Interviewer: The target is the ribonuclease P protein component: MTRTTALTENREFKRAYARGKTRAGKYLAVYCFRNRRNAGVNRYGLTVSKKVGNAVQRNRAKRLLRESLRLLEPRMKTGYDLVLVARTRILGARCQQVQSAMEEIFTEFGLIEGPRHD

The starting minibinder is: MSEEEVVKMVFSKVKEVARLAATGNEANDEKMMKLRMELFDDYLPPLKKYIAENKNKEGNKGAKQALEFYKKLIE

Predicted structure:
Amino acid sequence: MTRTTALTENREFKRAYARGKTRAGKYLAVYCFRNRRNAGVNRYGLTVSKKVGNAVQRNRAKRLLRESLRLLEPRMKTGYDLVLVARTRILGARCQQVQSAMEEIFTEFGLIEGPRHD
Amino acid sequence: MSEEEVVKMVFSKVKEVARLAATGNEANDEKMMKLRMELFDDYLPPLKKYIAENKNKEGNKGAKQALEFYKKLIE
């Protein structure tokens, strides 16, 4: 059962971007907006920084975000609209690096418990 | 861009975001979004760089105040 869905409307995307709280890491930034209408789900928009160039690179950046989010989804609190923005450094990253950076940001927001440790 | 110019722009743009947010008007969301993107991509990096390069100098007090203002109102 997925606990996240795509943001379906441009105005919801803009609202989260405009009004959400922001945290950033090396590979991505996250805008997080509390939406009490999200019963048992989160909604997300994946996008790429204006500085990431060609279509292949932009598609790879989005895929890295989507794969990392899918792995973290089971641990996430619900009730939020999230915009995830890939930064240019993501193009040189492996999936595990992106996942770790994303997890740290989600932890800072209180969306999941802290990163796994040995 | 000089530190003074970056500091001025950060204060100005954060204030505008806050003013637009206070209206509660959804019509302002696109403008707020663009201002926040500009702050994050174009102004915050040089502001942080200036602070880091001058951390022991009293002269960067304005830059530190601008960053705190951003964090308080945007983050």

Designer: All structures and outcomes here are computed predictions rather than measurements, and real binding may differ.

Interviewer: What does Met33→Phe do in the binder's second helix?

Designer: The mutant ranks far lower than the starting design. Met33 rests against the target's Lys14, Tyr17 and Ala18, and with phenylalanine the model finds no reliable placement for the binder. A rigid ring may not fit where a flexible chain follows the target's helix.

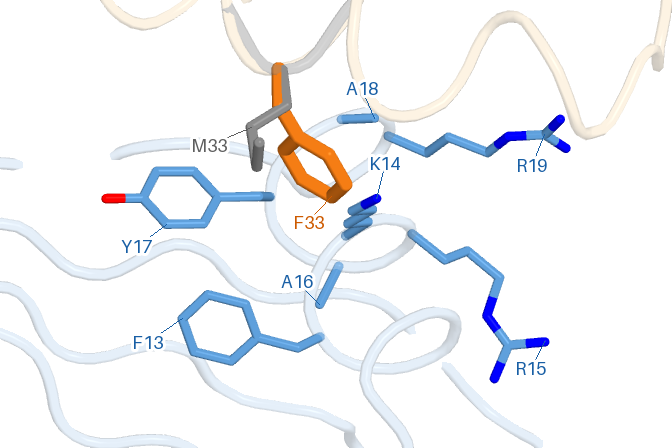
Met33→Phe is overlaid on the earlier pose, with the old side chain gray, the new one orange, and target residues including Lys14, Tyr17 and Ala18 blue. Dashes in these pictures mark polar contacts in a single prediction; a bond that most other predictions lack is treated as absent in the text.

Interviewer: And next door, Met32→Asp?

Designer: Predicted affinity is much lower. Met32 covers the methyl group of the target's Ala18, whereas the mutant has no dependable binding position. Aspartate probably pays a price for shedding water against that nonpolar spot.

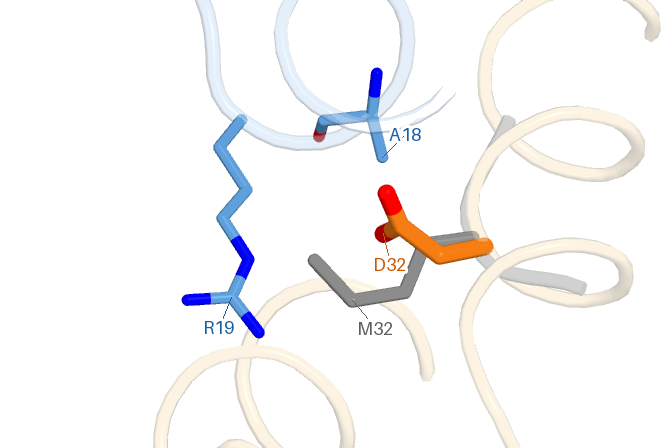
Met32→Asp is laid onto the earlier pose beside target Ala18 and Arg19.

Interviewer: How about Arg36→Pro + Glu75→Asp?

Designer: The calculation strongly disfavors it. Arg36, in the second helix, hydrogen-bonds to the target's Thr22 and the backbone of Ala18 and Gly20, and lies against Ala18 and Tyr31. Glu75, at the binder's tip, only grazes the target. The mutant's placement is uncertain. Proline cannot supply those bonds and may kink the helix, though the two changes aren't separated here.

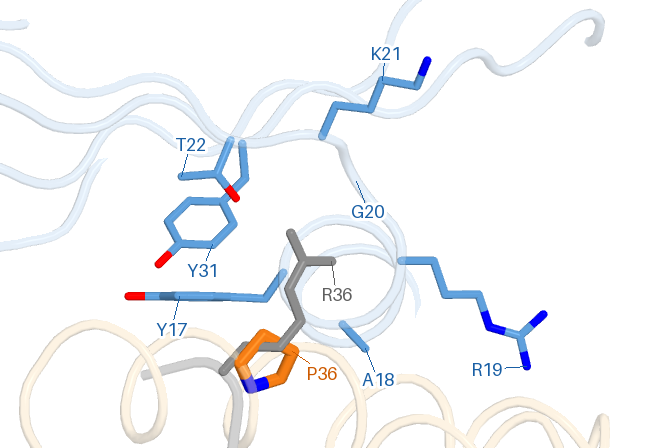
Arg36→Pro is superimposed on the earlier pose near target Ala18, Gly20, Thr22 and Tyr31.

Interviewer: What happens with Met33→Val?

Designer: It is far less likely to bind, by the model, and no convincing complex forms. Short, branched valine may fail to span the target's Lys14, Tyr17 and Ala18. Taken with phenylalanine, this suggests that methionine's shape matters beyond its being hydrophobic.

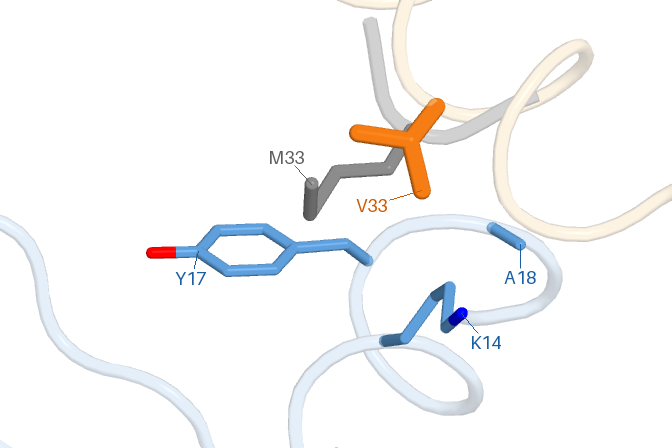
Met33→Val is shown with target Lys14, Tyr17 and Ala18.

Interviewer: And Arg36→Ile + Phe40→Tyr?

Designer: That ranks far lower, with no trustworthy arrangement of the chains. Isoleucine's side chain cannot make arginine's hydrogen bonds. A turn further along, Phe40 sits against the target's Ala24, Ala29 and Arg87, and tyrosine adds a polar hydroxyl. Either change could contribute.

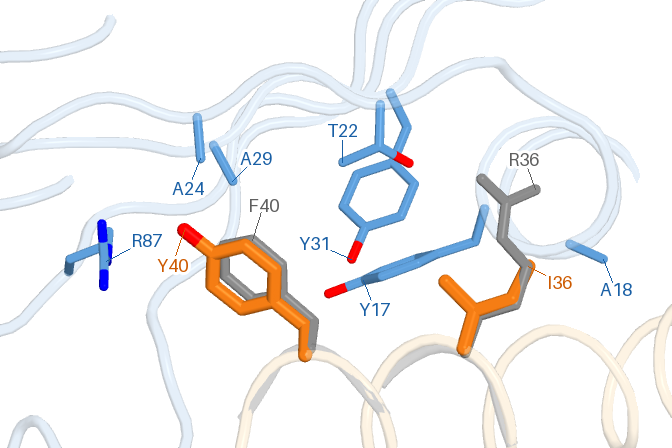
Arg36→Ile + Phe40→Tyr is overlaid on the earlier pose near target Ala18, Thr22, Ala24, Ala29 and Arg87.

Interviewer: What about Glu30→Asp + Ile74→Pro?

Designer: Predicted affinity drops sharply, and the model cannot place the binder with confidence. Glu30, in the second helix, leans on the target's Lys14 and forms a salt bridge with it, while Ile74, in the third, just brushes target Gly20 and Thr22. Aspartate might be too short for the bridge, proline might distort its helix, or both.

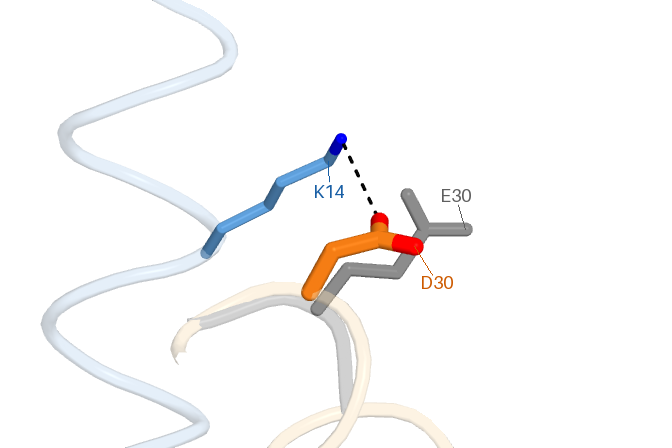
Glu30→Asp appears beside target Lys14.

Interviewer: How does Arg36→Ala fare alone?

Designer: It is heavily disfavored by the calculation, so replacing this arginine is enough to lose a well-defined complex. Alanine suits helices, which points to the missing side chain as the cause. Arginine's reach and hydrogen bonds probably anchor the binder where the target's helix turns into a strand.

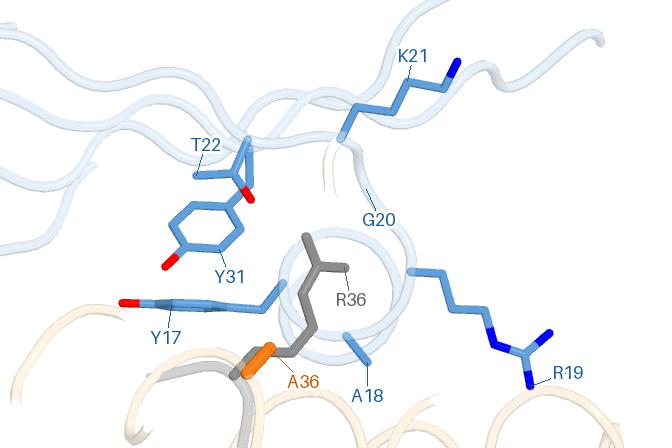
Arg36→Ala is set on the earlier pose by target Ala18, Gly20, Thr22 and Tyr31.

Interviewer: What does Asp29→Glu do?

Designer: The mutant ranks much lower. Asp29, in the second helix, touches the target's Lys14 and Ala18 and makes a salt bridge with Arg19. Glutamate keeps the charge, yet the docking becomes unreliable. Its extra methylene may push the carboxylate out of position.

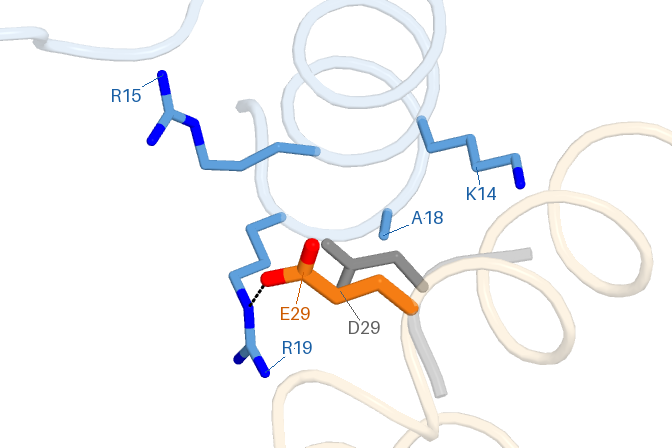
Asp29→Glu is drawn with target Lys14, Arg15, Ala18 and Arg19.

Interviewer: And Asp29→Glu + Met32→Leu?

Designer: By the model, this is also far less likely to bind than the starting design, and it has no settled position. Leucine could in principle cover the target's Ala18 as methionine does, but it fails to offset the glutamate. That says little about leucine alone.

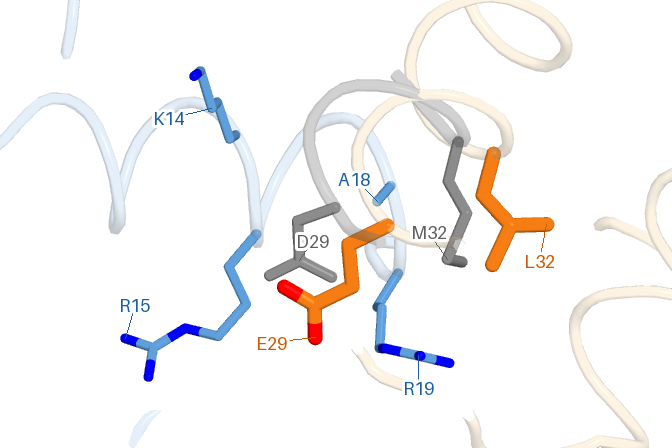
Asp29→Glu + Met32→Leu is shown near target Lys14, Arg15, Ala18 and Arg19.

Interviewer: What comes of Met32→Ile + Phe69→Ile?

Designer: It ranks higher and becomes the working design. Ile32 keeps the nonpolar contact with the target's Ala18, while position 69, in the third helix, has no lasting target contact before or after. The binder's Glu75 now rests on target Thr22, and Arg36 loses its hydrogen bond to that threonine. A less flexible side chain at 32 or altered internal packing at 69 might help, but neither change can be credited separately.

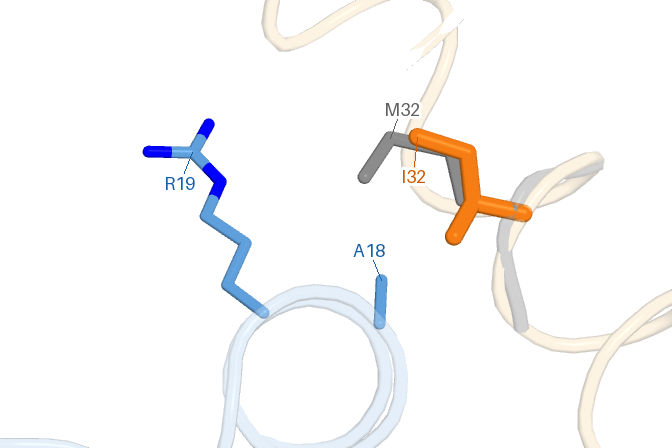
Met32→Ile appears with target Ala18 and Arg19.

Interviewer: On that background, what about Leu73→Lys?

Designer: Predicted affinity is about the same, so the working design keeps leucine. Neither side chain engages the target steadily from this spot in the third helix, which may be why a charge is tolerated.

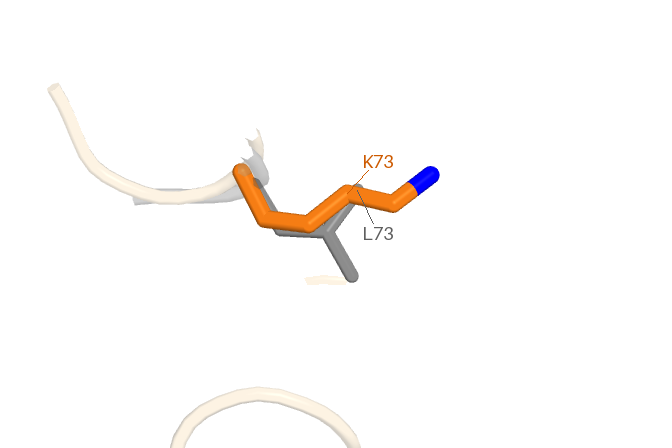
Leu73→Lys is shown with no target residue near enough to draw.

Interviewer: How does Asp29→Gln + Met37→Phe do?

Designer: The calculation disfavors it by a wide margin and gives no credible complex. Glutamine removes the charge that pairs with the target's Arg19. Met37, in the second helix, lies against target Tyr17, where a stiff ring could cause crowding. Their shares of the loss are unknown.

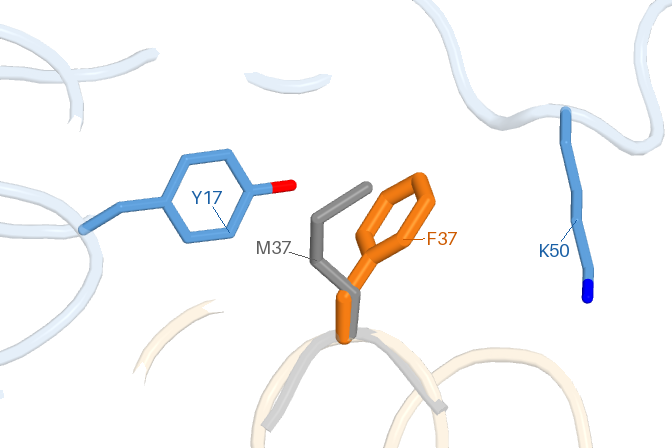
Met37→Phe is overlaid on the earlier pose near target Tyr17 and Lys50.

Interviewer: And Ile74→Phe?

Designer: Predicted affinity is higher, and the change joins the working design. Ile74 hardly reaches the target's Thr22, but Phe74 forms a backbone-to-backbone hydrogen bond with it. The binder's Leu73 gains a backbone hydrogen bond to target Lys21, and Arg36 regains its bond to Thr22, while Glu75 loses its packing there. Since the ring itself makes none of these bonds, it may act by settling the end of the third helix against the target's strand.

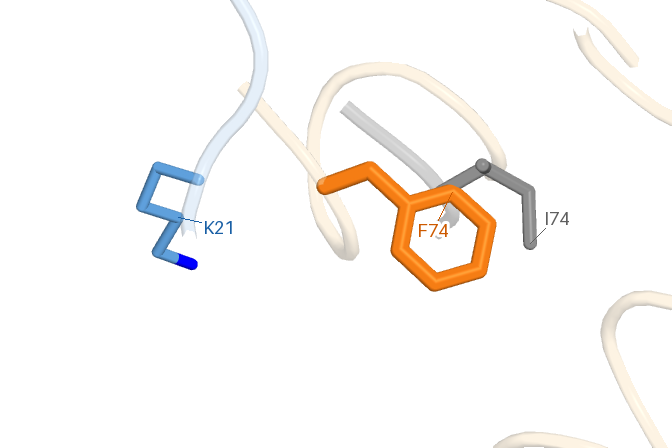
Ile74→Phe is drawn beside target Lys21.

Interviewer: What about the binder's Ala18→Gln + Tyr50→Phe?

Designer: It ranks about level with the working design and isn't carried forward. These positions, in the first and second helices, make no consistent target contact in either form. The binder's Asp29 picks up a contact with target Arg15, without evident benefit.

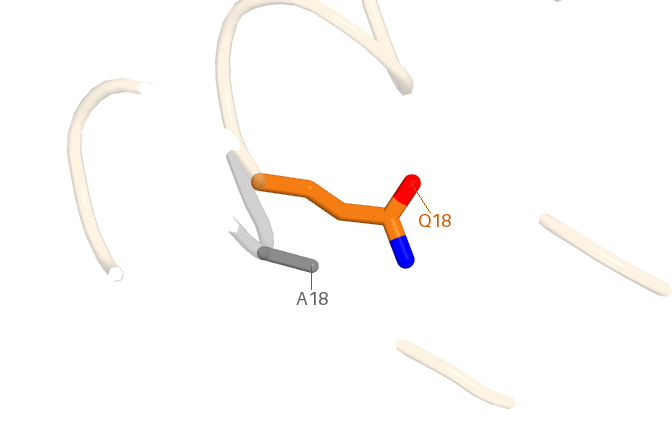
The binder's Ala18→Gln is shown with no target residue within drawing range.

Interviewer: What does Phe40→Tyr do by itself?

Designer: The mutant is less likely to bind, by the model, so phenylalanine stays. Both rings lie on the target's Ala24 and Ala29, and the contacts don't explain the difference. The hydroxyl may be poorly accommodated by that nonpolar patch.

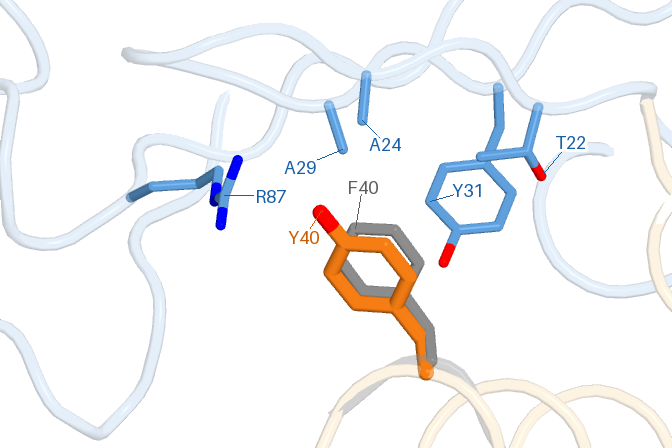
Phe40→Tyr appears among target Thr22, Ala24, Ala29, Tyr31 and Arg87.

Interviewer: And Arg36→Ser + Glu75→Ala?

Designer: It ranks far lower, with no reliable binding geometry. In the working design, Arg36 hydrogen-bonds to the target's Thr22 and the backbone of Tyr17, Ala18 and Gly20, while Glu75 only skims the surface. Serine is probably too short to maintain that network, consistent with Arg36→Ala, though a contribution from position 75 can't be excluded.

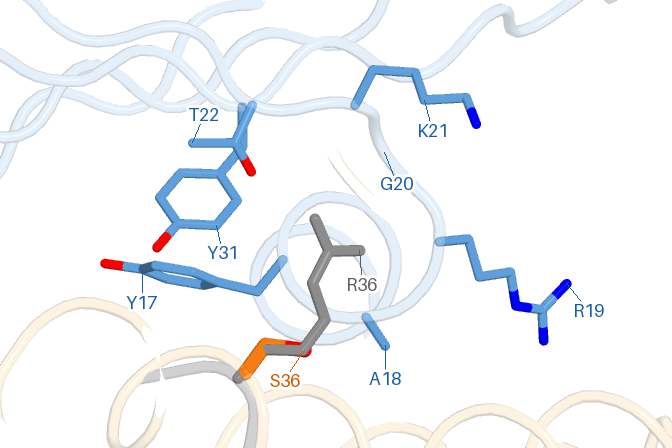
Arg36→Ser is laid onto the earlier pose near target Tyr17, Ala18, Gly20 and Thr22.

Interviewer: Which design comes out best overall?

Designer: The one carrying Met32→Ile + Phe69→Ile + Ile74→Phe, which ranks far higher than the start and has a confidently predicted interface. Its sequence is: MSEEEVVKMVFSKVKEVARLAATGNEANDEKIMKLRMELFDDYLPPLKKYIAENKNKEGNKGAKQALEIYKKLFE

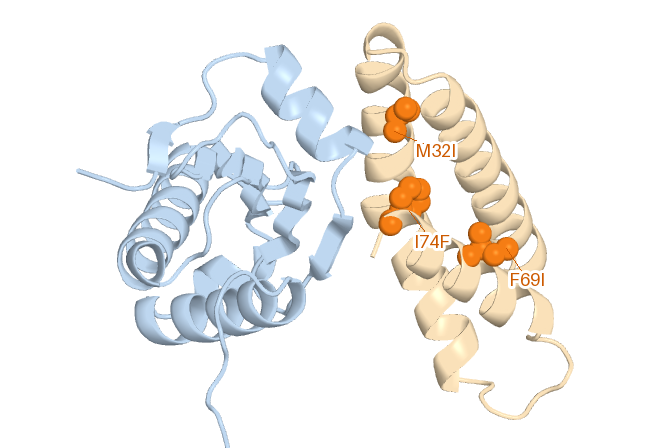
The final complex shows the target in pale blue and the binder in pale orange, with side chains that differ from the start as orange spheres.

Interviewer: What does this target want from a binder?

Designer: The predictions favor a helix that meets the target's basic residues with acidic ones: binder Glu26 with Arg11, Asp29 with Arg19, and Glu30 with Lys14. Beside these they favor nonpolar side chains, with Ile32 on the target's Ala18, flexible Met33 and Met37 on its Tyr17, and Phe40 on its Ala24 and Ala29. Arg36 appears central, offering a long hydrogen-bond donor to the target's backbone around Gly20. Phenylalanine at 74 is favored too, accompanied by backbone bonds from the third helix to target Lys21 and Thr22.

The calculation argues against replacing Arg36, lengthening Asp29, putting aspartate at 32, using phenylalanine or valine at 33, or adding a hydroxyl at 40. Proline in the helices merits caution, although it appears only alongside other changes. Along the second helix's binding face, matching charge or hydrophobicity seems insufficient unless length and shape also fit.